# Point mutations in a minibinder for a GrlR family regulatory protein

The target is a GrlR family regulatory protein from Falsirhodobacter.

Target sequence: MIEGLYHAHFSTDKDQGDGVAYLQDGKLHGGDSAMYYRGTYSVDGDRFEADLEVGCHTENTPITSITGAEVARHKISGTVDGEKVVCKAQTDQSPSVELDLVLTPIA

Starting minibinder sequence: SFEEKLEKAEEISLEEFNEILKEKPEEIFEKAEEGKGQIYAGEDIEVGFEVADEENYILILAIRKEDKKAYYALEKVEN

Predicted structure:
């Protein structure tokens, strides 16, 4: 069952980070200390797909997005592997950048 | 000083933690989107929320990495 609170670990060749995602009823909400995530997801068998808006908070936090843009859209596809979801994400702002993403249940 | 706030917070069960999130997750995450809250992940905090709630209150809700226990507080904000 792919609902509840997940730790999100992102990585590329150059960088990595951690955040939180809450999944319920096809909706995803999440964020970290600098960015927010908002969008939808679906699960069909072991296939996971999501479409996210990722943006910077309005505070004076340093802007540190994967794309360097203020708001970016990420398309996520992955496979449910036990309790985890192992994914790849791509953004329309920097299509050549591919991001690895692993969602692990919290609690 | 989020860790300092957790030292004063009430330990709650993971069941209670999940019930709080499940009730109105949009309100918690929307506060962060508006810049009226903070979300913590990594280092000593598995997940942490510090967000405005109702009139003059800040909701503190977290799971610590060290002990995997959940914490709750509702702090009154004064001028």
């Amino acid at each position: 069952m792919i609902e509840g609170l997940y730790h999100a670990h992102f990585s590329t060749d150059k960088d990595q980070g951690d955040g939180v995602a809450y999944l319920q009823d096809g909706k995803l909400h999440g964020g970290d200390s600098a960015m927010y995530y908002r969008g939808t997801y679906s699960v069909d068998g072991d296939r996971f797909e999501a479409d996210l808006e990722v943006g910077c908070h309005t505070e004076n936090t340093p802007i540190t997005s994967i794309t360097g843009a203020e708001v970016a859209r990420h398309k996520i596809s992955g496979t449910v592997d036990g309790e985890k979801v192992v994914c790849k994400a791509q953004t329309d702002q920097s299509p050549s950048v591919e991001l690895d993403l692993v969602l692990t249940p919290i609690a | 000083s989020f860790e300092e706030k957790l030292e004063k917070a009430e330990e709650i069960s993971l069941e209670e933690f999940n019930e709080i999130l499940k009730e109105k997750p949009e309100e918690i995450f929307e506060k962060a989107e508006e810049g009226k809250g903070q979300i913590y992940a990594g280092e000593d905090i598995e997940v942490g929320f510090e967000v405005a709630d109702e009139e003059n209150y800040i909701l503190i809700l977290a799971i610590r990495k060290e002990d995997k226990k959940a914490y709750y507080a509702l702090e009154k904000v004064e001028n």

All structures and binding outcomes described here are computed, not measured.

## E46I

The binder is modified through E46I, and its predicted affinity holds steady. Ile46 meets the target's Ile106 as Glu46 does, so the charge appears dispensable. Elsewhere, binder Glu33 loses its packing against target Arg38, and binder Ile39 its backbone hydrogen bond to target Ser33. The starting design remains the template, the best design so far and the basis of each new mutant.

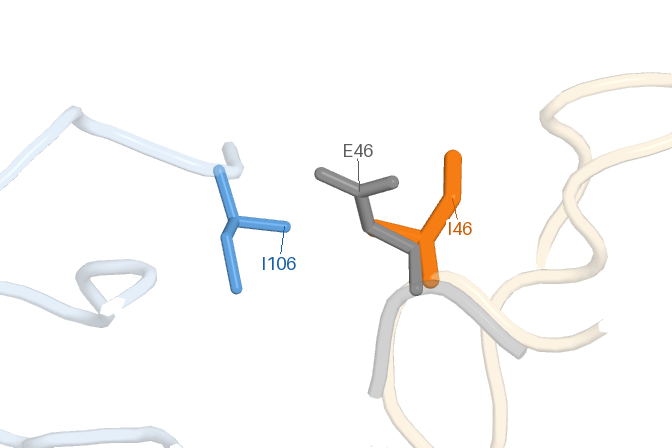
E46I beside target Ile106, with the old side chain in gray, the new one in orange and target residues in blue. Only one of the repeated predictions is pictured each time, with dashes for its possible hydrogen bonds; the discussion ignores those that don't recur across predictions.

## E30D

With E30D in place, the binder is predicted to bind as before. Glu30 has no consistent contact with the target, and the shorter Asp30 only grazes target Arg38. The mutation is not kept.

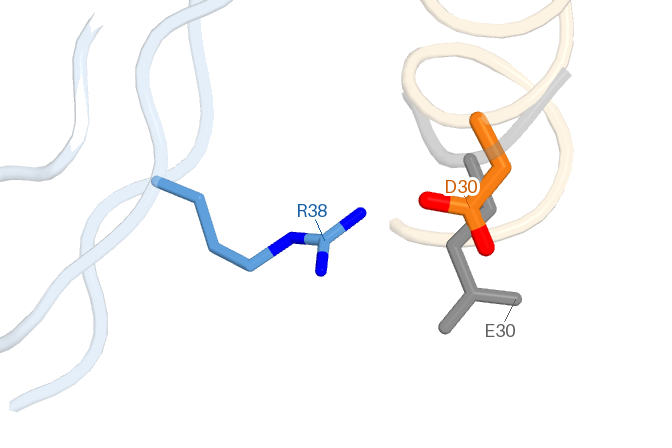
E30D beside target Arg38.

## A32M

The A32M mutant is expected to bind about as well as the template. Met32 rests against target His57, which Ala32 hardly reaches. Binder Gln38 gains contact with target Ser33, but binder Ile39 loses its backbone hydrogen bond to that residue. These changes may cancel, and the template stands.

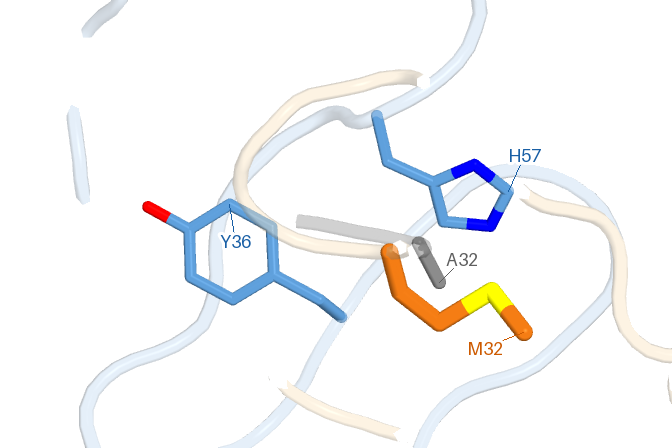
A32M with target Tyr36 and His57.

## L21M

The L21M mutant's computed affinity is about the same as the template's. Leu21, in the binder's second helix, lies against target Leu5 and Tyr22, whereas Met21 retains only Tyr22. Binder Glu33 also stops packing against target Arg38. The losses seem tolerable, but the mutation is not kept.

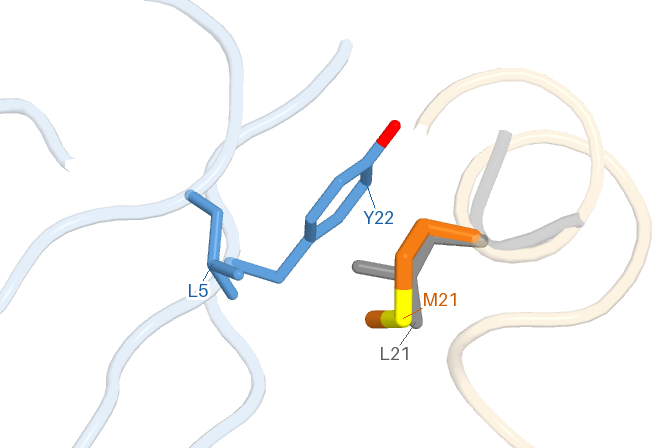
L21M with target Leu5 and Tyr22.

## V47M

The mutation V47M lowers the binder's predicted affinity. Val47, on the third strand, sits against a hydrophobic patch formed by target Leu5, Val20 and Ile106. The mutant cannot be placed reliably on the target, so its contacts are unknown. Methionine may be too long for this space, and Val47 stays.

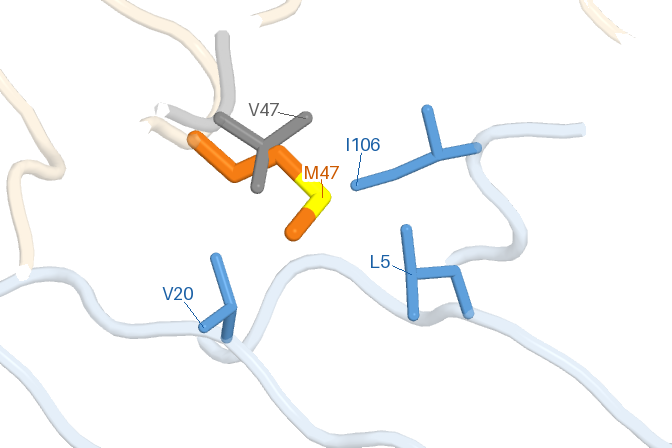
V47M with target Leu5, Val20 and Ile106.

## E46A

Once E46A is introduced, the binder is predicted to bind far more loosely. Glu46 lies against target Ile106, but the mutant has no dependable modelled position on the target. Because isoleucine is tolerated here, the likely problem is lost side-chain bulk more than lost charge. Glu46 stays.

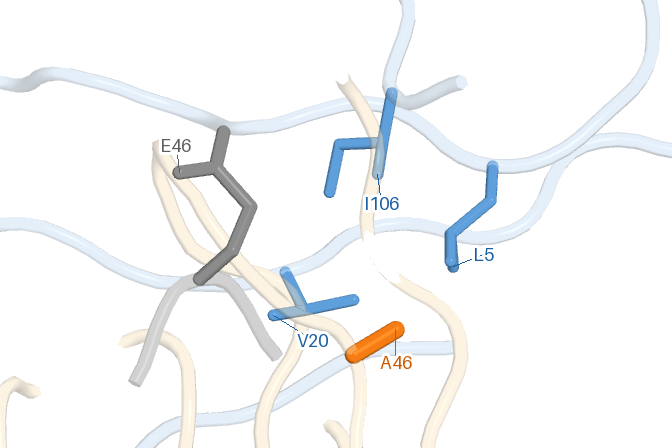
E46A laid onto the template's pose, with target Leu5, Val20 and Ile106.

## A32I

The A32I mutant is expected to bind more avidly than the template. Ile32 turns alanine's marginal contact with target His57 into close packing. Binder Gln38 now lies against target Ser33 and hydrogen-bonds to its backbone, while binder Ile39 loses its own bond there. Methionine also reaches His57 without benefit, so the gain may come from isoleucine's branched shape and the accompanying Gln38 bond. This mutant becomes the template.

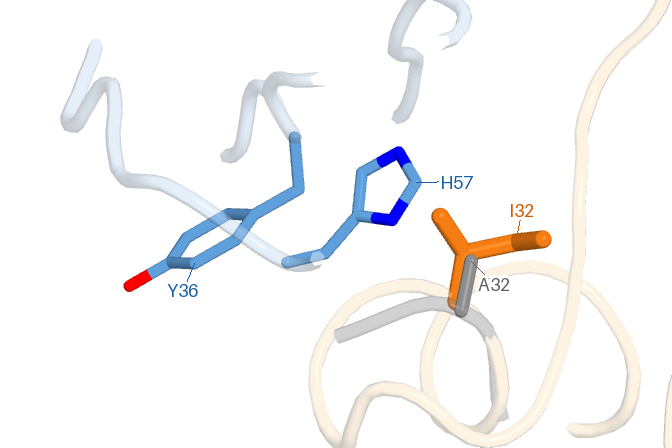
A32I with target Tyr36 and His57.

## P25V

The P25V mutant's computed affinity is higher than the template's. Val25 keeps proline's contact with target Tyr22 and adds target His29, and binder Glu26 forms a salt bridge with target Lys27. Binder Phe29 and Ile39 lose contact with target Tyr22 and Val20, respectively. The wider reach of valine and the new ion pair plausibly outweigh those losses. P25V joins A32I in the template.

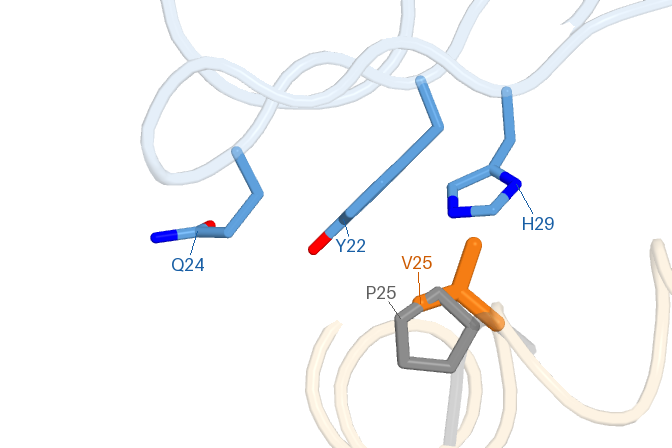
P25V with target Tyr22, Gln24 and His29.

## V47A

The mutation V47A leaves predicted affinity essentially unchanged. Ala47 only skims target Leu5, Val20 and Ile106, which valine contacts fully, while binder Leu14 gains contact with target Ala107. Taken with V47M, this suggests that the site accepts a smaller side chain more readily than a longer one. Val47 is retained.

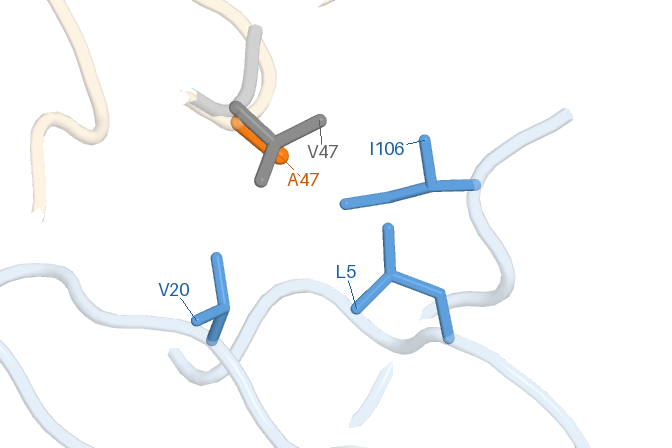
V47A with target Leu5, Val20 and Ile106.

## I32A

With the reversion I32A, the binder is predicted to bind more loosely. Ala32 scarcely reaches target His57. Binder Gln38 loses its packing and hydrogen bond with target Ser33, and binder Glu26 its salt bridge with target Lys27. A new contact between binder Phe29 and target Val20 apparently does not compensate. Ile32 seems to support contacts beyond its own, and it stays.

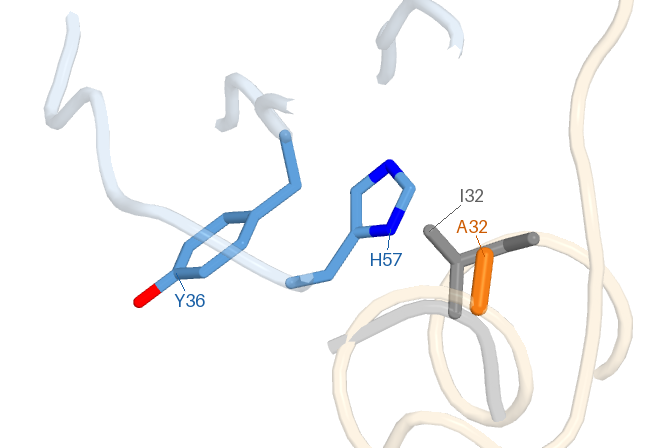
I32A with target Tyr36 and His57.

## G37K

The G37K mutant is expected to bind far less avidly than the template. Position 37, on the second strand, only brushes target His57 with either residue, so direct contacts do not explain the drop. Neighboring Gln38 loses its packing and hydrogen bond with target Ser33, perhaps because the backbone needs a conformation that glycine adopts more easily. Gly37 stays.

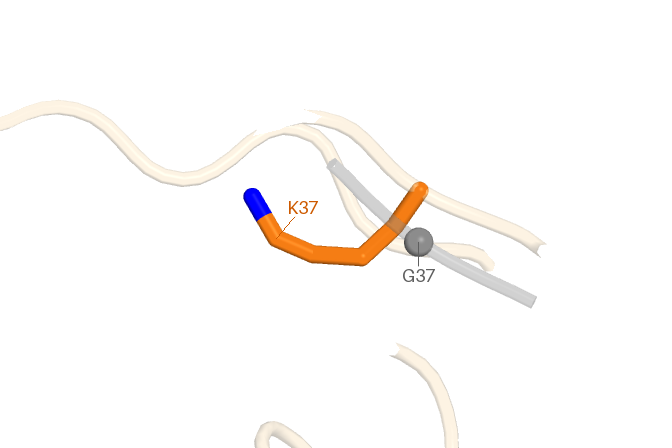
G37K, with no target residue close enough to be drawn.

## F49R

The F49R mutant's computed affinity is far lower than the template's. Phe49, on the third strand, covers target Val20, whereas Arg49 finds no lasting partner. Binder Ile39, Ala41 and Ile63 gain contacts with target Val20, Asp18 and Ile106, respectively, but binder Gln38 loses its hold on target Ser33. A charged side chain is probably a poor substitute for an aromatic ring on this nonpolar surface. Phe49 stays.

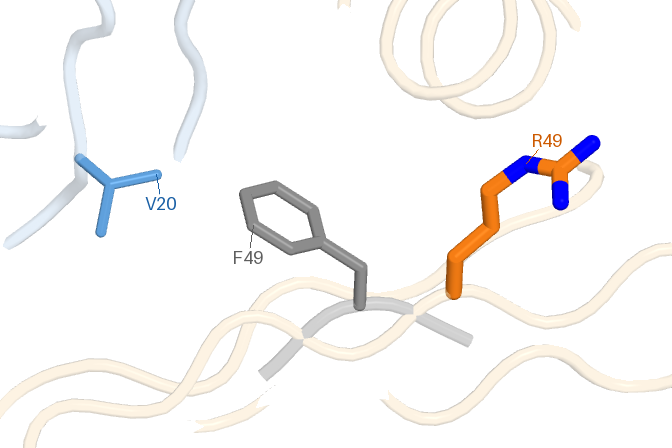
F49R beside target Val20.

## I32R

The binder is modified through I32R, and its predicted affinity falls. Arg32 trades packing against target His57 for hydrogen bonds to the backbone of target Asp32 and Ser33. Binder Gln38 loses its own bond to Ser33, while binder Phe29 gains contact with target Val20 and Tyr22. The new bonds appear to be worth less than the arrangement isoleucine supports, so the template stands.

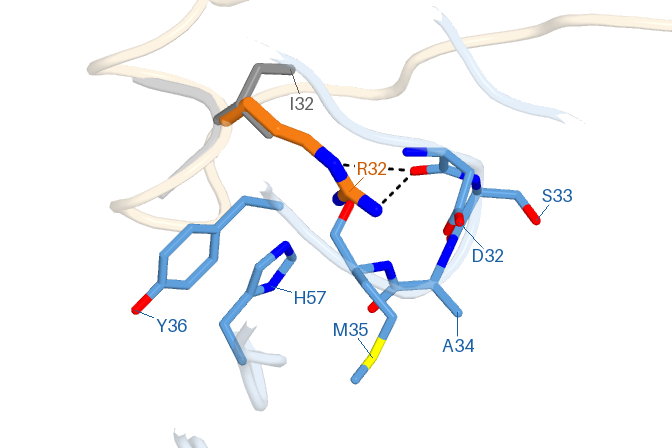
I32R with target residues including Asp32, Ser33, Tyr36 and His57.

## E33K

Once E33K is introduced, the binder is predicted to bind as before. Glu33 lies against target Tyr36 and Arg38 and forms a salt bridge with the latter. Lys33 keeps the Tyr36 contact and pairs with target Glu53 instead. Having a partner of each sign nearby probably explains why the charge reversal is tolerated. It is not kept.

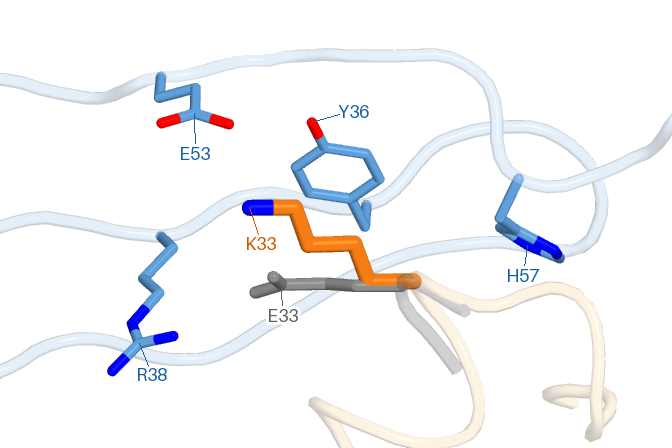
E33K with target Tyr36, Arg38, Glu53 and His57.

## N18S

The N18S mutant is expected to bind about as well as the template. Both Asn18 and Ser18 make only glancing contact with target Ala107, which suggests that this helix position is peripheral. The template is unchanged.

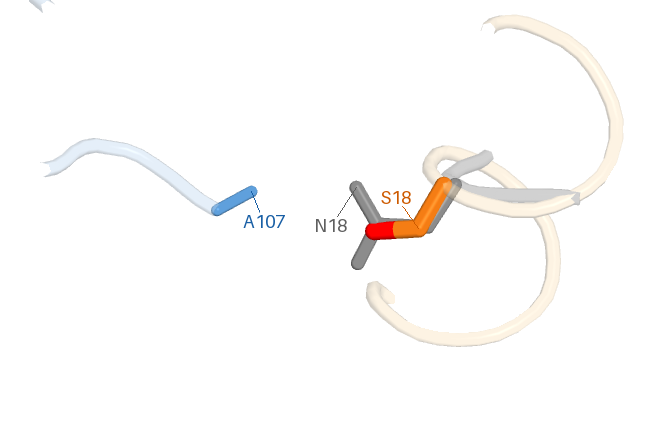
N18S beside target Ala107.

## G35S

The G35S mutant's computed affinity is about the same as the template's. Gly35, in a loop, hardly meets target His57, whereas Ser35 hydrogen-bonds to its backbone and contacts target Glu59. The added contacts do not explain the flat result, although such a bond may merely replace one to water. Gly35 is retained.

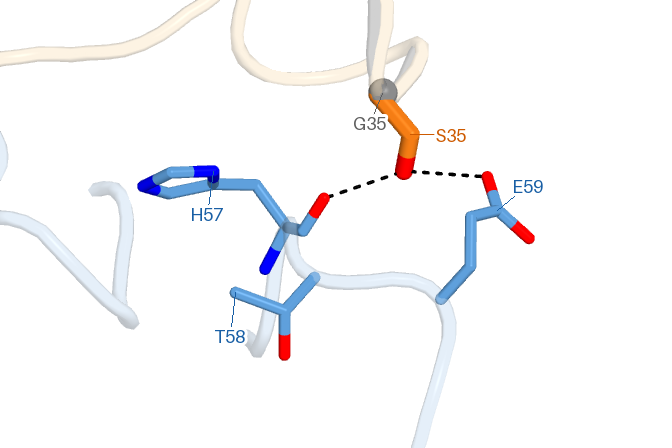
G35S with target His57, Thr58 and Glu59.

## I39L

The mutation I39L lowers predicted affinity. Leu39 keeps isoleucine's contacts with target Gly31 and Asp32 and adds target Val20, but neighboring binder Gln38 loses its packing and hydrogen bond with target Ser33. Isoleucine's beta-branched side chain suits a strand and may position Gln38 better. Ile39 stays.

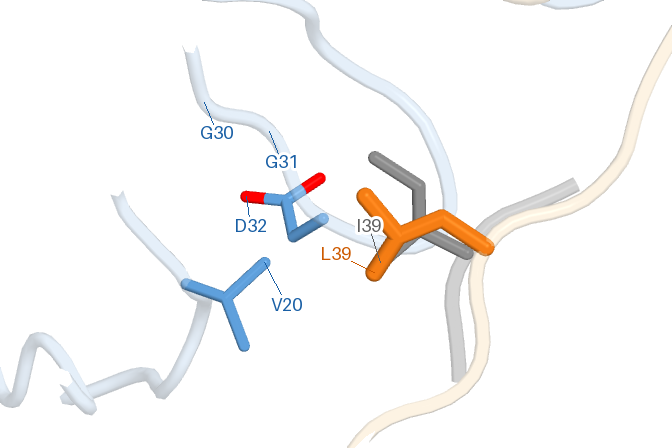
I39L with target Val20, Gly30, Gly31 and Asp32.

## A41V

With A41V in place, the binder is predicted to bind more tightly. In the template, the loop residue Ala41 contacts target Gly19, and Val41 extends this to target Asp18. Glycine leaves room above the target's strand, which the larger valine plausibly fills more completely. A41V is carried into the template.

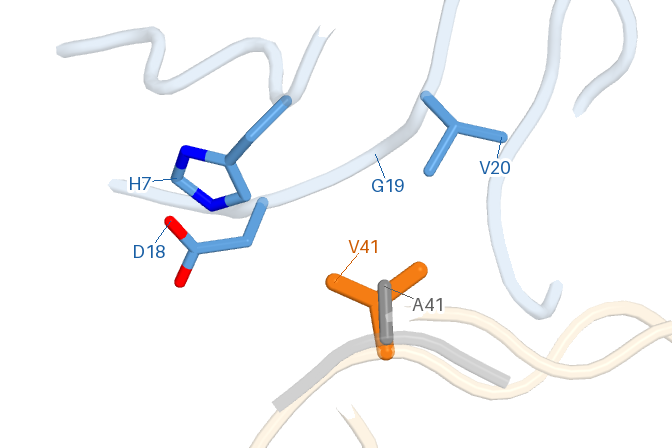
A41V with target His7, Asp18, Gly19 and Val20.

## E30D with Val25, Ile32 and Val41

On this background, the E30D mutant is expected to bind about as well as the template. Asp30 forms a salt bridge with target Arg38, where Glu30 has no consistent contact. The bridge may add little because binder Glu33 already pairs with that arginine in the template. The mutation is not kept.

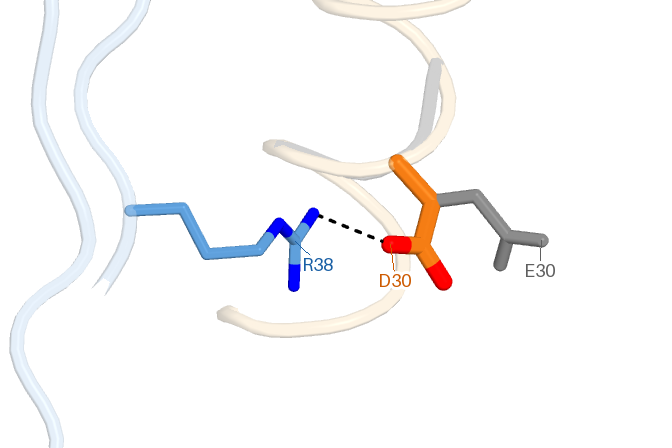
E30D beside target Arg38.

## The resulting design

The best design carries P25V, A32I and A41V. It is predicted to bind far better than the starting design, and its interface is modelled with confidence.

Final sequence: SFEEKLEKAEEISLEEFNEILKEKVEEIFEKIEEGKGQIYVGEDIEVGFEVADEENYILILAIRKEDKKAYYALEKVEN

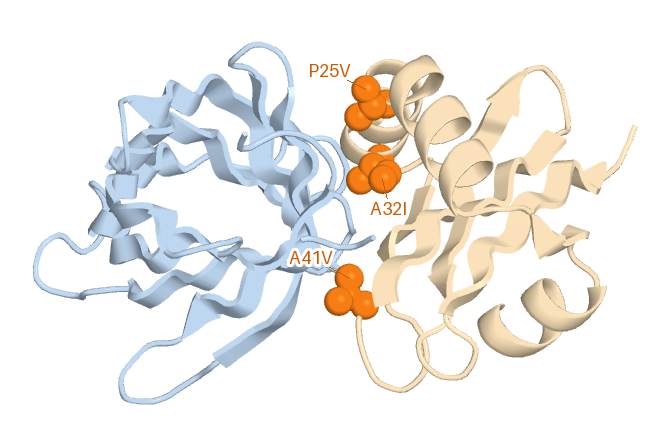
The whole final complex, with the target in pale blue, the binder in pale orange and the side chains that differ from the start as orange spheres.

## What the predictions favor for this target

The predictions favor nonpolar cover for the target's Leu5, Val20, Tyr22 and Ile106, supplied by binder Phe17, Leu21, Val25, Val47 and Phe49. Position 49 does much better with phenylalanine than arginine. Position 47 accepts valine or alanine but disfavors methionine. Position 46 appears to need enough bulk to meet target Ile106, whether from glutamate or isoleucine, and alanine should be avoided there.

Beta-branched hydrophobic residues are preferred in the binder at position 25 against target Tyr22 and His29, at 32 against His57, at 39 against Gly31 and Asp32, and at 41 against Asp18 and Gly19.

Among polar contacts, the hydrogen bond from binder Gln38 to the backbone of target Ser33 seems most worth preserving. Its loss accompanies lower predicted affinity in I32A, I32R, G37K, I39L and F49R, all best avoided, although no mutant tests Gln38 itself. Binder Glu26 and Glu33 pair with target Lys27 and Arg38, and position 33 accepts either charge. Extra polar contacts from binder positions 30 and 35 bring no predicted gain, so the models favor well-fitted nonpolar side chains over simply adding bonds.